Engineer: The target is ubiquitin-conjugating enzyme E2 2, with this sequence: MSTPARRRLMRDFKRMQQDAPSGVSASPLPDNVMSWNAVIIGPADTPFEDGTFRLVLQFDEQYPNKPPTVKFTSEMFHPNVYASGELCLDILQNRWSPTYDVASILTSVQSLLNDPNISSPANVEAANLYKDHRSQYVKRVKQTVETSWNEDELEEDEE

The starting minibinder is: MTYHELAMKLVEIIKNPSDEKFDKLLEEAESLSDYRRRDMKELIRRLRRRVMRFLRRRRRRRRR

Computed backbone of the complex, before any changes:
């Protein structure tokens, strides 16, 4: 039986298939439309450029009246990403609108990579480097870009 | 093949890349239409350059 949330998510999926924004990609798991895998390609002219950063989005039946949870599964170094991978972004909290969809969420996350909010950091170290030691910040971020290309180590398995 | 499917294949390819895999993916990208084809092909070529350069530098570091 289809629910309003599930019908909306199928509409979001159709839009992603037909008109995905540049540099973002996402689809539901084959057997669970309420859980999605996503990829964000780091924007050009940023330290994140060409990183292949993976995320998971988790919805519930209150969507689209309630935002999904969004979590990076790739290693991230960013002022608004917790060590757990959870993302701190206002549209996923108090500025959520039911008019936002998967595509707009992902483009907002991609924009956040280039424009961090240092006022309320999820990662204080990243925020401090961004503010006061920008070259060190860039170096740390570029390390995560390289890690994103290498997350499934073929030479050595770590369980 | 859709833009999303090509993007996911690209992510898989970069984990164990080869020139042959990138060439095949570029051929598959021809199935896209209009600006999506151009956008995807540019992405594939750019990531190919970055990833292959990174792997060559990584191999040199391990030997030194």
């Amino acid at each position: 039986m289809s629910t309003p949330a599930r019908r909306r998510l199928m509409r979001d999926f159709k839009r992603m298939q037909q008109d995905a924004p540049s540099g973002v990609s996402a689809s539901p798991l084959p057997d669970n439309v309420m859980s999605w895998n996503a990829v964000i390609i780091g924007p050009a002219d940023t330290p994140f450029e060409d990183g292949t950063f993976r995320l998971v989005l988790q919805f519930d039946e209150q969507y689209p009246n309630k935002p999904p949870t969004v979590k990076f599964t790739s290693e991230m170094f960013h002022p608004n990403v917790y060590a757990s991978g959870e993302l701190c972004l206002d549209i996923l909290q108090n500025r959520w609108s039911p008019t936002y969809d998967v595509a707009s969420i992902l483009t907002s996350v991609q924009s956040l990579l280039n424009d961090p909010n240092i006022s309320s950091p999820a990662n204080v170290e990243a925020a401090n480097l961004y503010k006061d030691h920008r070259s060190q910040y860039v170096k740390r971020v570029k390390q995560t870009v390289e890690t994103s290309w290498n997350e499934d180590e073929l030479e050595e398995d770590e369980e | 093949m859709t833009y999303h499917e090509l993007a996911m294949k690209l992510v898989e390819i970069i984990k164990n890349p080869s020139d042959e895999k990138f060439d095949k993916l570029l051929e598959e990208a021809e199935s896209l239409s209009d600006y999506r084809r151009r956008d995807m092909k540019e992405l594939i070529r750019r990531l190919r350059r970055r990833v292959m350069r990174f792997l060559r530098r990584r191999r040199r570091r391990r030997r030194r």

Analyst: All structures and binding effects discussed here are computed predictions, not measurements.

Engineer: The first candidate is Phe54Tyr, in the binder's third helix. The phenylalanine rests against the target's Glu146 and Trp149. What does adding a hydroxyl do?

Analyst: It is predicted to be neutral. Tyrosine touches the same residues, so the shared aromatic ring probably does the work. The starting design remains the template.

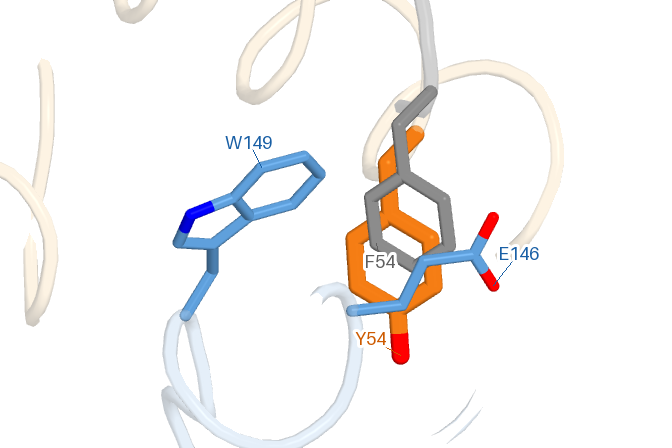
Phe54Tyr, with the old side chain in gray, the new one in orange, and target Glu146 and Trp149 in blue. Throughout, dashed lines are the polar contacts of just the one model drawn; the text counts only contacts that most of the models share.

Engineer: Binder Thr2, in the loop before the first helix, only grazes target Gln17. How does Thr2Asn fare?

Analyst: It comes out level in the prediction and is not kept. Asparagine hydrogen-bonds to the Gln17 backbone, and binder Leu47 picks up target Trp149, with no evident gain from either.

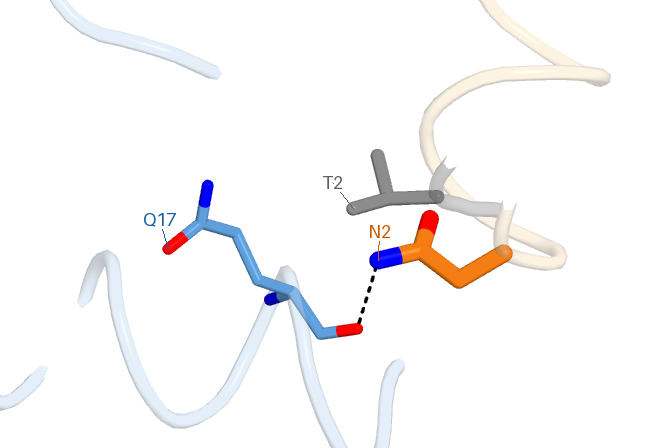
Thr2Asn beside target Gln17.

Engineer: Lys15Arg changes a first-helix residue that lies against the target's Arg54, close to its like charge. What happens?

Analyst: This candidate comes out ahead in the prediction and becomes the template. The contacts don't explain why: arginine is just as positive and still lies against Arg54, while binder His4 loses a hydrogen bond to target Ser25 and its packing against Ser27.

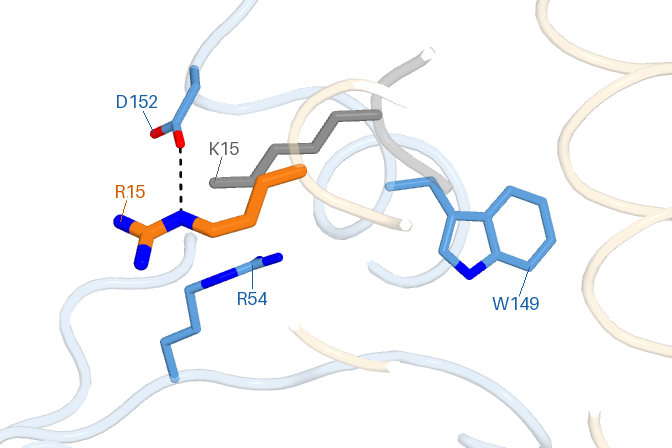
Lys15Arg with target Arg54, Trp149 and Asp152.

Engineer: What about Glu5Asp? That first-helix glutamate has no lasting contact with the target.

Analyst: The predicted effect is negative, so glutamate stays. Aspartate makes no lasting contact either, and neighbouring His4 loses touch with target Gln17. Aspartate suits helices less well than glutamate and may unsettle this turn.

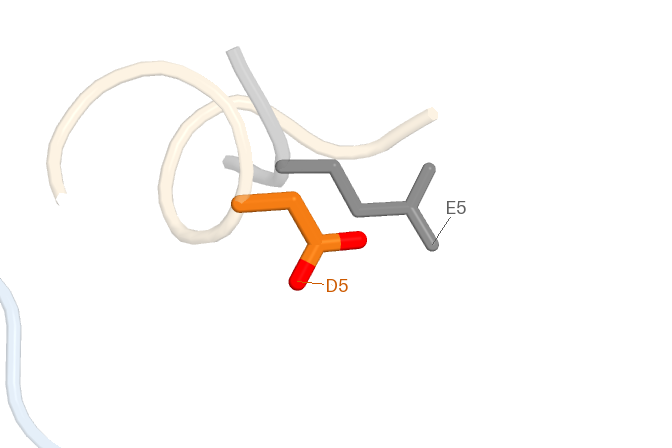
Glu5Asp, with no target residue near enough to draw.

Engineer: Ala7, also in the binder's first helix, just brushes target Ser25. How does Ala7Leu compare with the template?

Analyst: It is expected to be a stronger binder, and Leu7 joins Arg15 in the template. Leucine reaches the target's Gly23, Val24, Ser25, Val39 and Ile41, probably covering a largely nonpolar patch of sheet that alanine leaves open. Nearby, binder Tyr3 gains a hydrogen bond to the Gly23 backbone, and binder His4 bonds to Ser25 through both backbone and side chain.

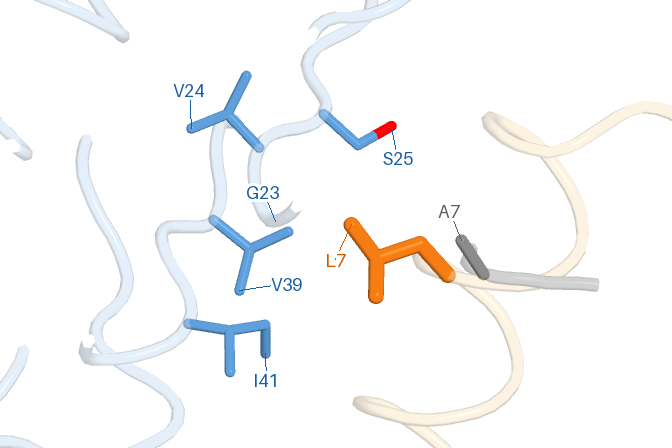
Ala7Leu among target Gly23, Val24, Ser25, Val39 and Ile41.

Engineer: Besides bonding to Gly23, that first-helix Tyr3 leans on target Ala20 and Ser22. What does Tyr3Trp do?

Analyst: It is predicted to be deleterious and is dropped. Tryptophan only skims Ala20, and the Gly23 bond disappears. Binder His4 also loses its backbone bond to target Ser25 and its packing against Ala26, while binder Leu43 parts from target Ile41. The bulkier ring, lacking tyrosine's hydroxyl, probably fits this target loop poorly.

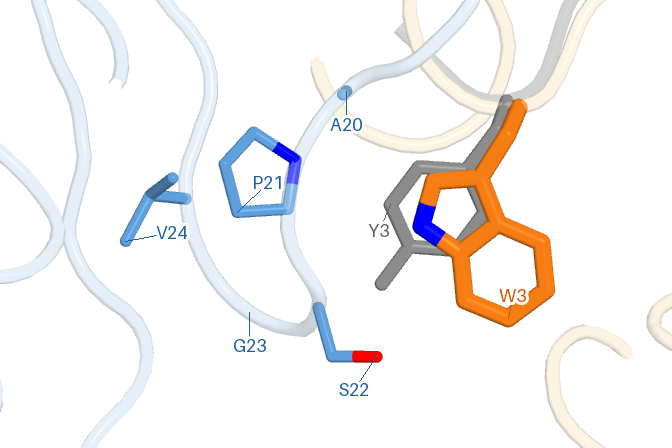
Tyr3Trp beside the target stretch from Ala20 to Val24.

Engineer: Arg15Lys restores the original lysine, now with Leu7 present. The arginine still sits against target Arg54. What is the result?

Analyst: The prediction is essentially unchanged, and the template keeps Arg15. Lysine stays near the charge of Arg54 but rests on target Asp152. Arginine's earlier advantage doesn't show here, so it may depend on the surrounding sequence and is a weak basis for a rule.

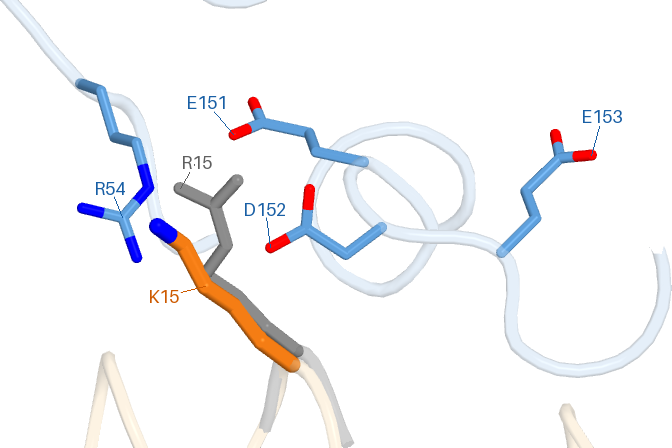
Arg15Lys with target Arg54, Glu151, Asp152 and Glu153.

Engineer: In the first helix, binder His4 touches target Gln17, Ala26 and Ser27, and hydrogen-bonds to Ser25 and the Ala26 backbone. How does His4Asn do?

Analyst: The predicted effect is positive, and Asn4 enters the template alongside Leu7 and Arg15. It preserves those hydrogen bonds, adds one to Gln17, and nestles against target Met16, Gln17 and Ser25. Binder Thr2 and Glu5 now engage Gln17 too, although binder Arg36 loses a salt bridge to target Asp19. The compact amide, both donor and acceptor, may let the start of the helix settle more snugly on this polar patch.

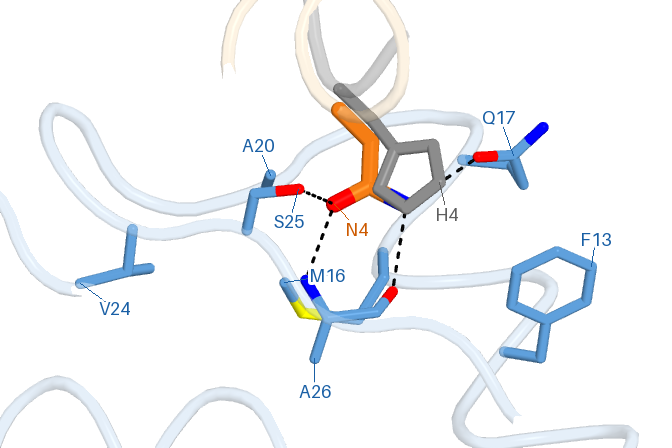
His4Asn with target residues including Met16, Gln17, Ser25 and Ala26.

Engineer: Lys24Ala is in the binder's second helix, where the lysine makes no persistent target contact. Does it matter?

Analyst: It is predicted to be neutral and is not adopted. Alanine doesn't engage the target either, as fits a position outside the interface.

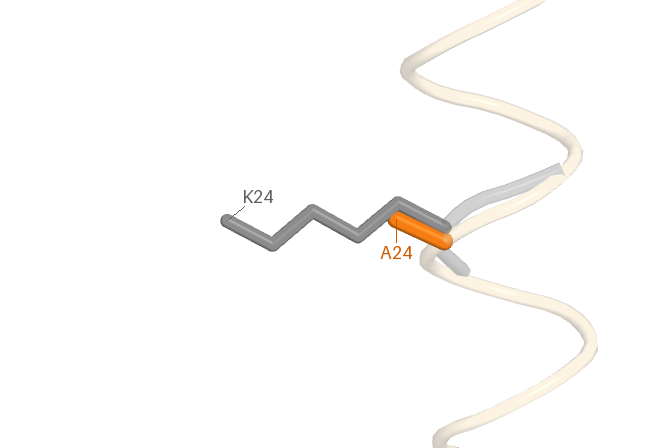
Lys24Ala, with no target residue within drawing range.

Engineer: Binder Met8, in the first helix, lies over target Ser25, Ala26 and Val39. What comes of Met8Phe?

Analyst: It ties with the template in the prediction, so methionine stays. The ring keeps those contacts and extends to target Ser27, Asn37 and Ala38. However, binder Asn4 loses its hydrogen bonds to Ser25, and binder Val11 leaves target Arg54. The broader packing may be offset by those losses.

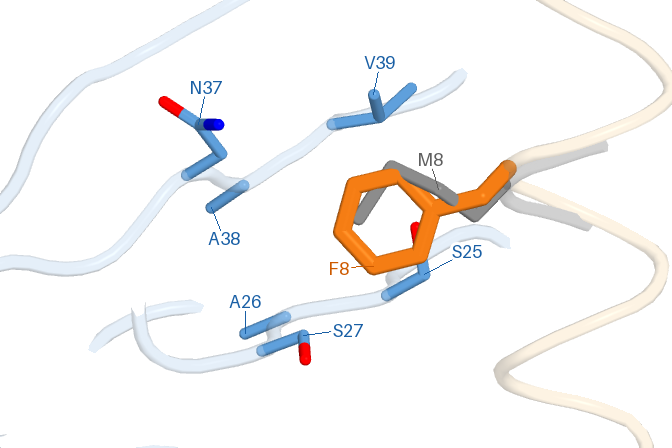
Met8Phe with target Ser25, Ala26, Ser27, Asn37, Ala38 and Val39.

Engineer: Phe54Tyr comes up on the current template, with the phenylalanine still against target Glu146 and Trp149. How does it fare here?

Analyst: Again the predicted effect is neutral, and Phe54 stays. Tyrosine retains the packing and this time hydrogen-bonds to target Asn150. Binder Arg57 gains a salt bridge to Glu146, while binder Arg36 loses its bond to target Ser22. New polar contacts may earn little where water competes for them.

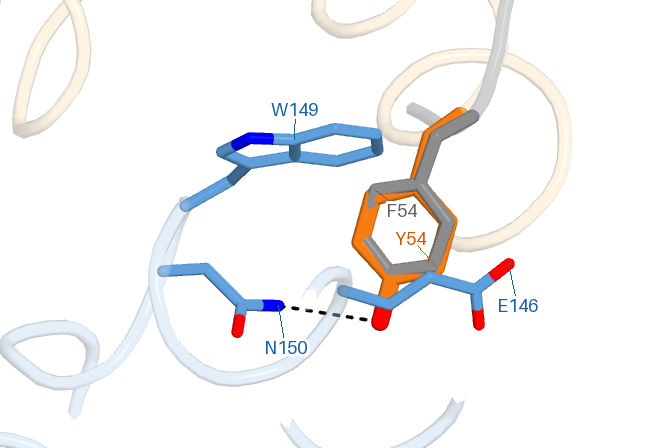
Phe54Tyr with target Glu146, Trp149 and Asn150.

Engineer: Val11Ala trims a first-helix side chain that touches target Val39, Thr52 and Arg54. What follows?

Analyst: The candidate is expected to bind about as well as the template, which keeps valine. Alanine packs only against Val39, but its backbone hydrogen-bonds to Arg54, which may compensate.

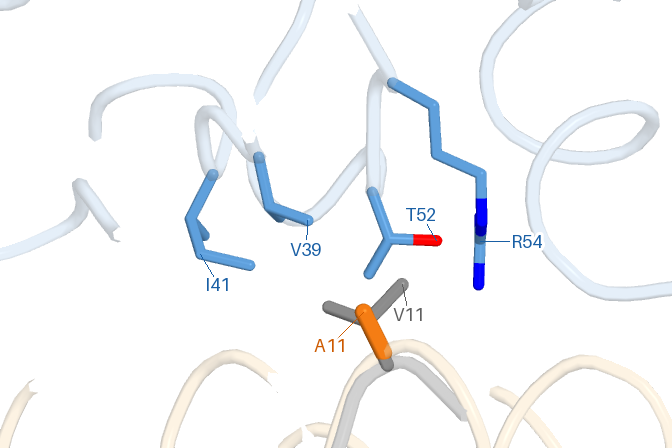
Val11Ala with target Val39, Ile41, Thr52 and Arg54.

Engineer: Further along that helix, Ile14 meets the target's Trp149. What about Ile14Val?

Analyst: It comes out neither ahead nor behind in the prediction, and isoleucine stays. Valine touches Trp149 and target Thr52. Binder Leu47 also reaches Thr52, and binder Leu55 meets target Leu154. Either branched nonpolar side chain seems adequate here.

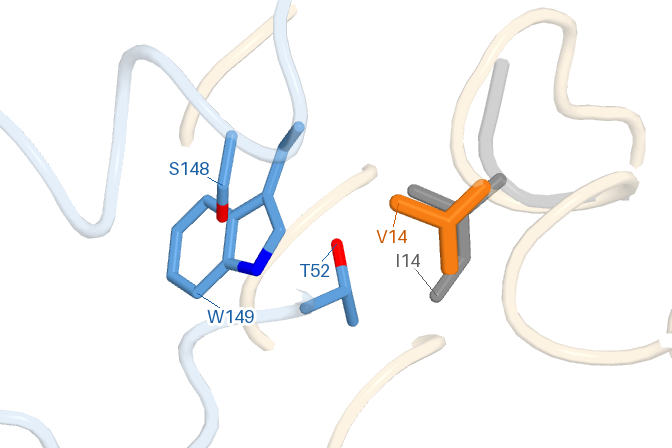
Ile14Val with target Thr52, Ser148 and Trp149.

Engineer: Arg36, in the binder's third helix, hydrogen-bonds to target Ser22 and the backbone of Ala20. How does Arg36Lys compare?

Analyst: Predicted binding is about the same, so the template is unchanged. Lysine holds the Ala20 bond without the one to Ser22, suggesting that the latter is dispensable.

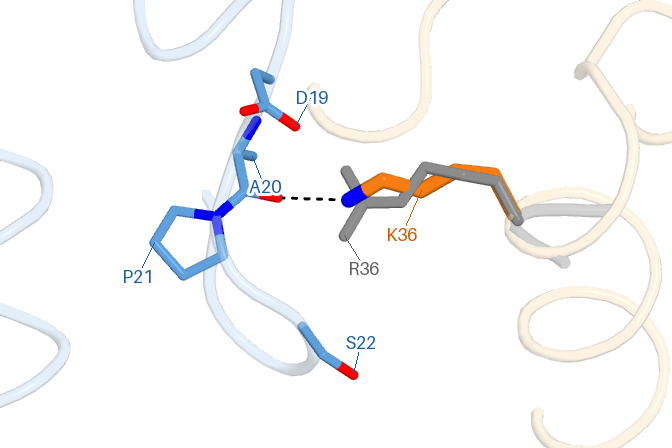
Arg36Lys beside target Asp19, Ala20, Pro21 and Ser22.

Engineer: Ser33Pro falls in the binder loop before the third helix. The serine has no stable contact with the target. What does proline do?

Analyst: The mutation is predicted to be neutral and isn't carried forward. Proline makes no stable contact either, and the loop apparently tolerates its stiffer backbone.

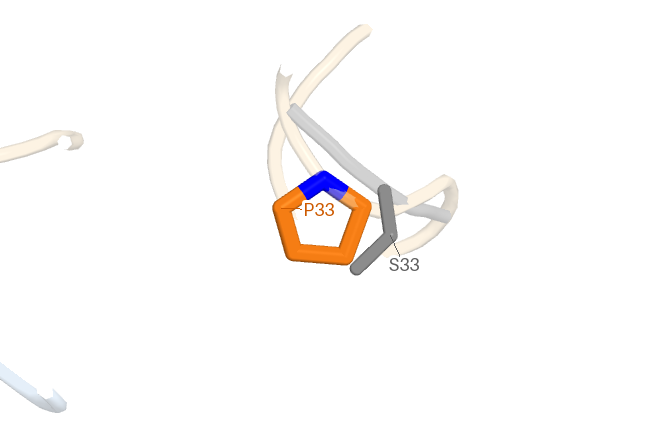
Ser33Pro, with no target residue close enough to show.

Engineer: In this template, the binder's first-helix Glu5 lies against target Gln17 and hydrogen-bonds to it. What is the effect of Glu5Gln?

Analyst: The prediction shows no real change, and glutamate stays. Glutamine hardly reaches Gln17, so neither that bond nor the charge looks essential. Given the earlier aspartate result, side-chain length or helix preference may matter more.

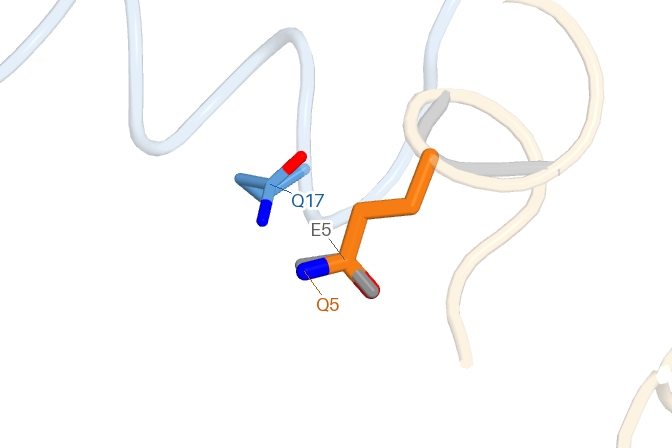
Glu5Gln beside target Gln17.

Engineer: Binder Arg58, in the third helix, rests on target Glu153 and forms a salt bridge with it. How does Arg58Asn do?

Analyst: It comes out even in the prediction and is not retained. Asparagine has no lasting target contact, while binder Leu55 gains one with target Asn150. The salt bridge, made to the target's acidic tail, probably contributes little or is easily offset.

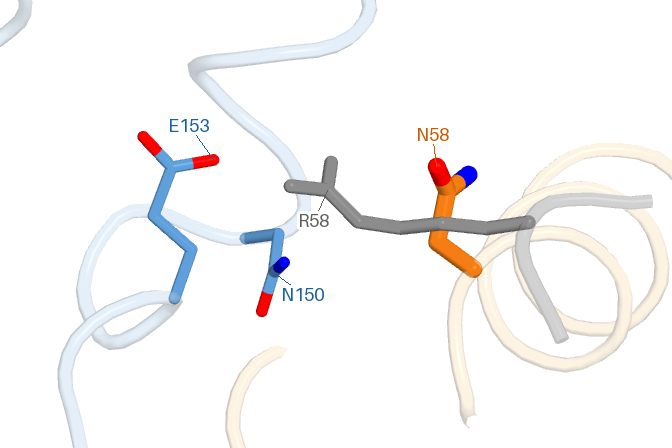
Arg58Asn with target Asn150 and Glu153.

Engineer: Which design is best overall?

Analyst: The template carrying His4Asn/Ala7Leu/Lys15Arg. It comes out far ahead of the starting design in the prediction, and its interface is modelled with confidence. Its sequence is: MTYNELLMKLVEIIRNPSDEKFDKLLEEAESLSDYRRRDMKELIRRLRRRVMRFLRRRRRRRRR

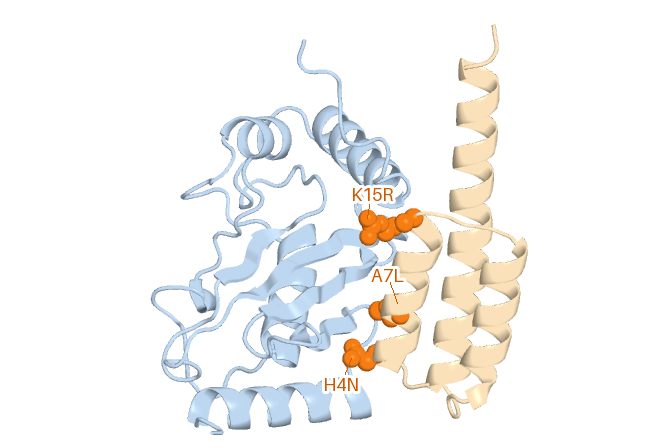
The whole final complex, with the target in pale blue, the binder in pale orange, and the His4Asn/Ala7Leu/Lys15Arg side chains as orange spheres.

Engineer: So what does this target want from a binder?

Analyst: The predictions favor a first helix that pairs nonpolar packing with well-placed hydrogen bonds. On the binder, that means leucine at position 7 to cover the target's sheet around Val24, Val39 and Ile41, a compact amide at position 4 to link target Gln17, Ser25 and Ala26, and tyrosine at position 3 to reach the target's Gly23 backbone. Binder positions 8, 11 and 14 add nonpolar contacts with some latitude in size. Arginine at position 15 is favored over lysine in only one of two backgrounds.

In the modelled third helix, binder Leu43 covers target Ile41, binder Val51 and Phe54 meet target Trp149, and binder Arg46 and Arg50 form salt bridges with target Asp50. Of these positions only 54 is varied, and either phenylalanine or tyrosine serves, so the others' needs are inferred from structure alone.

The predictions argue against tryptophan at binder position 3 and aspartate at position 5. They also show no reward for extra hydrogen bonds from positions 2 and 54, or for added bulk at position 8 that comes at the cost of the hydrogen bonds to target Ser25.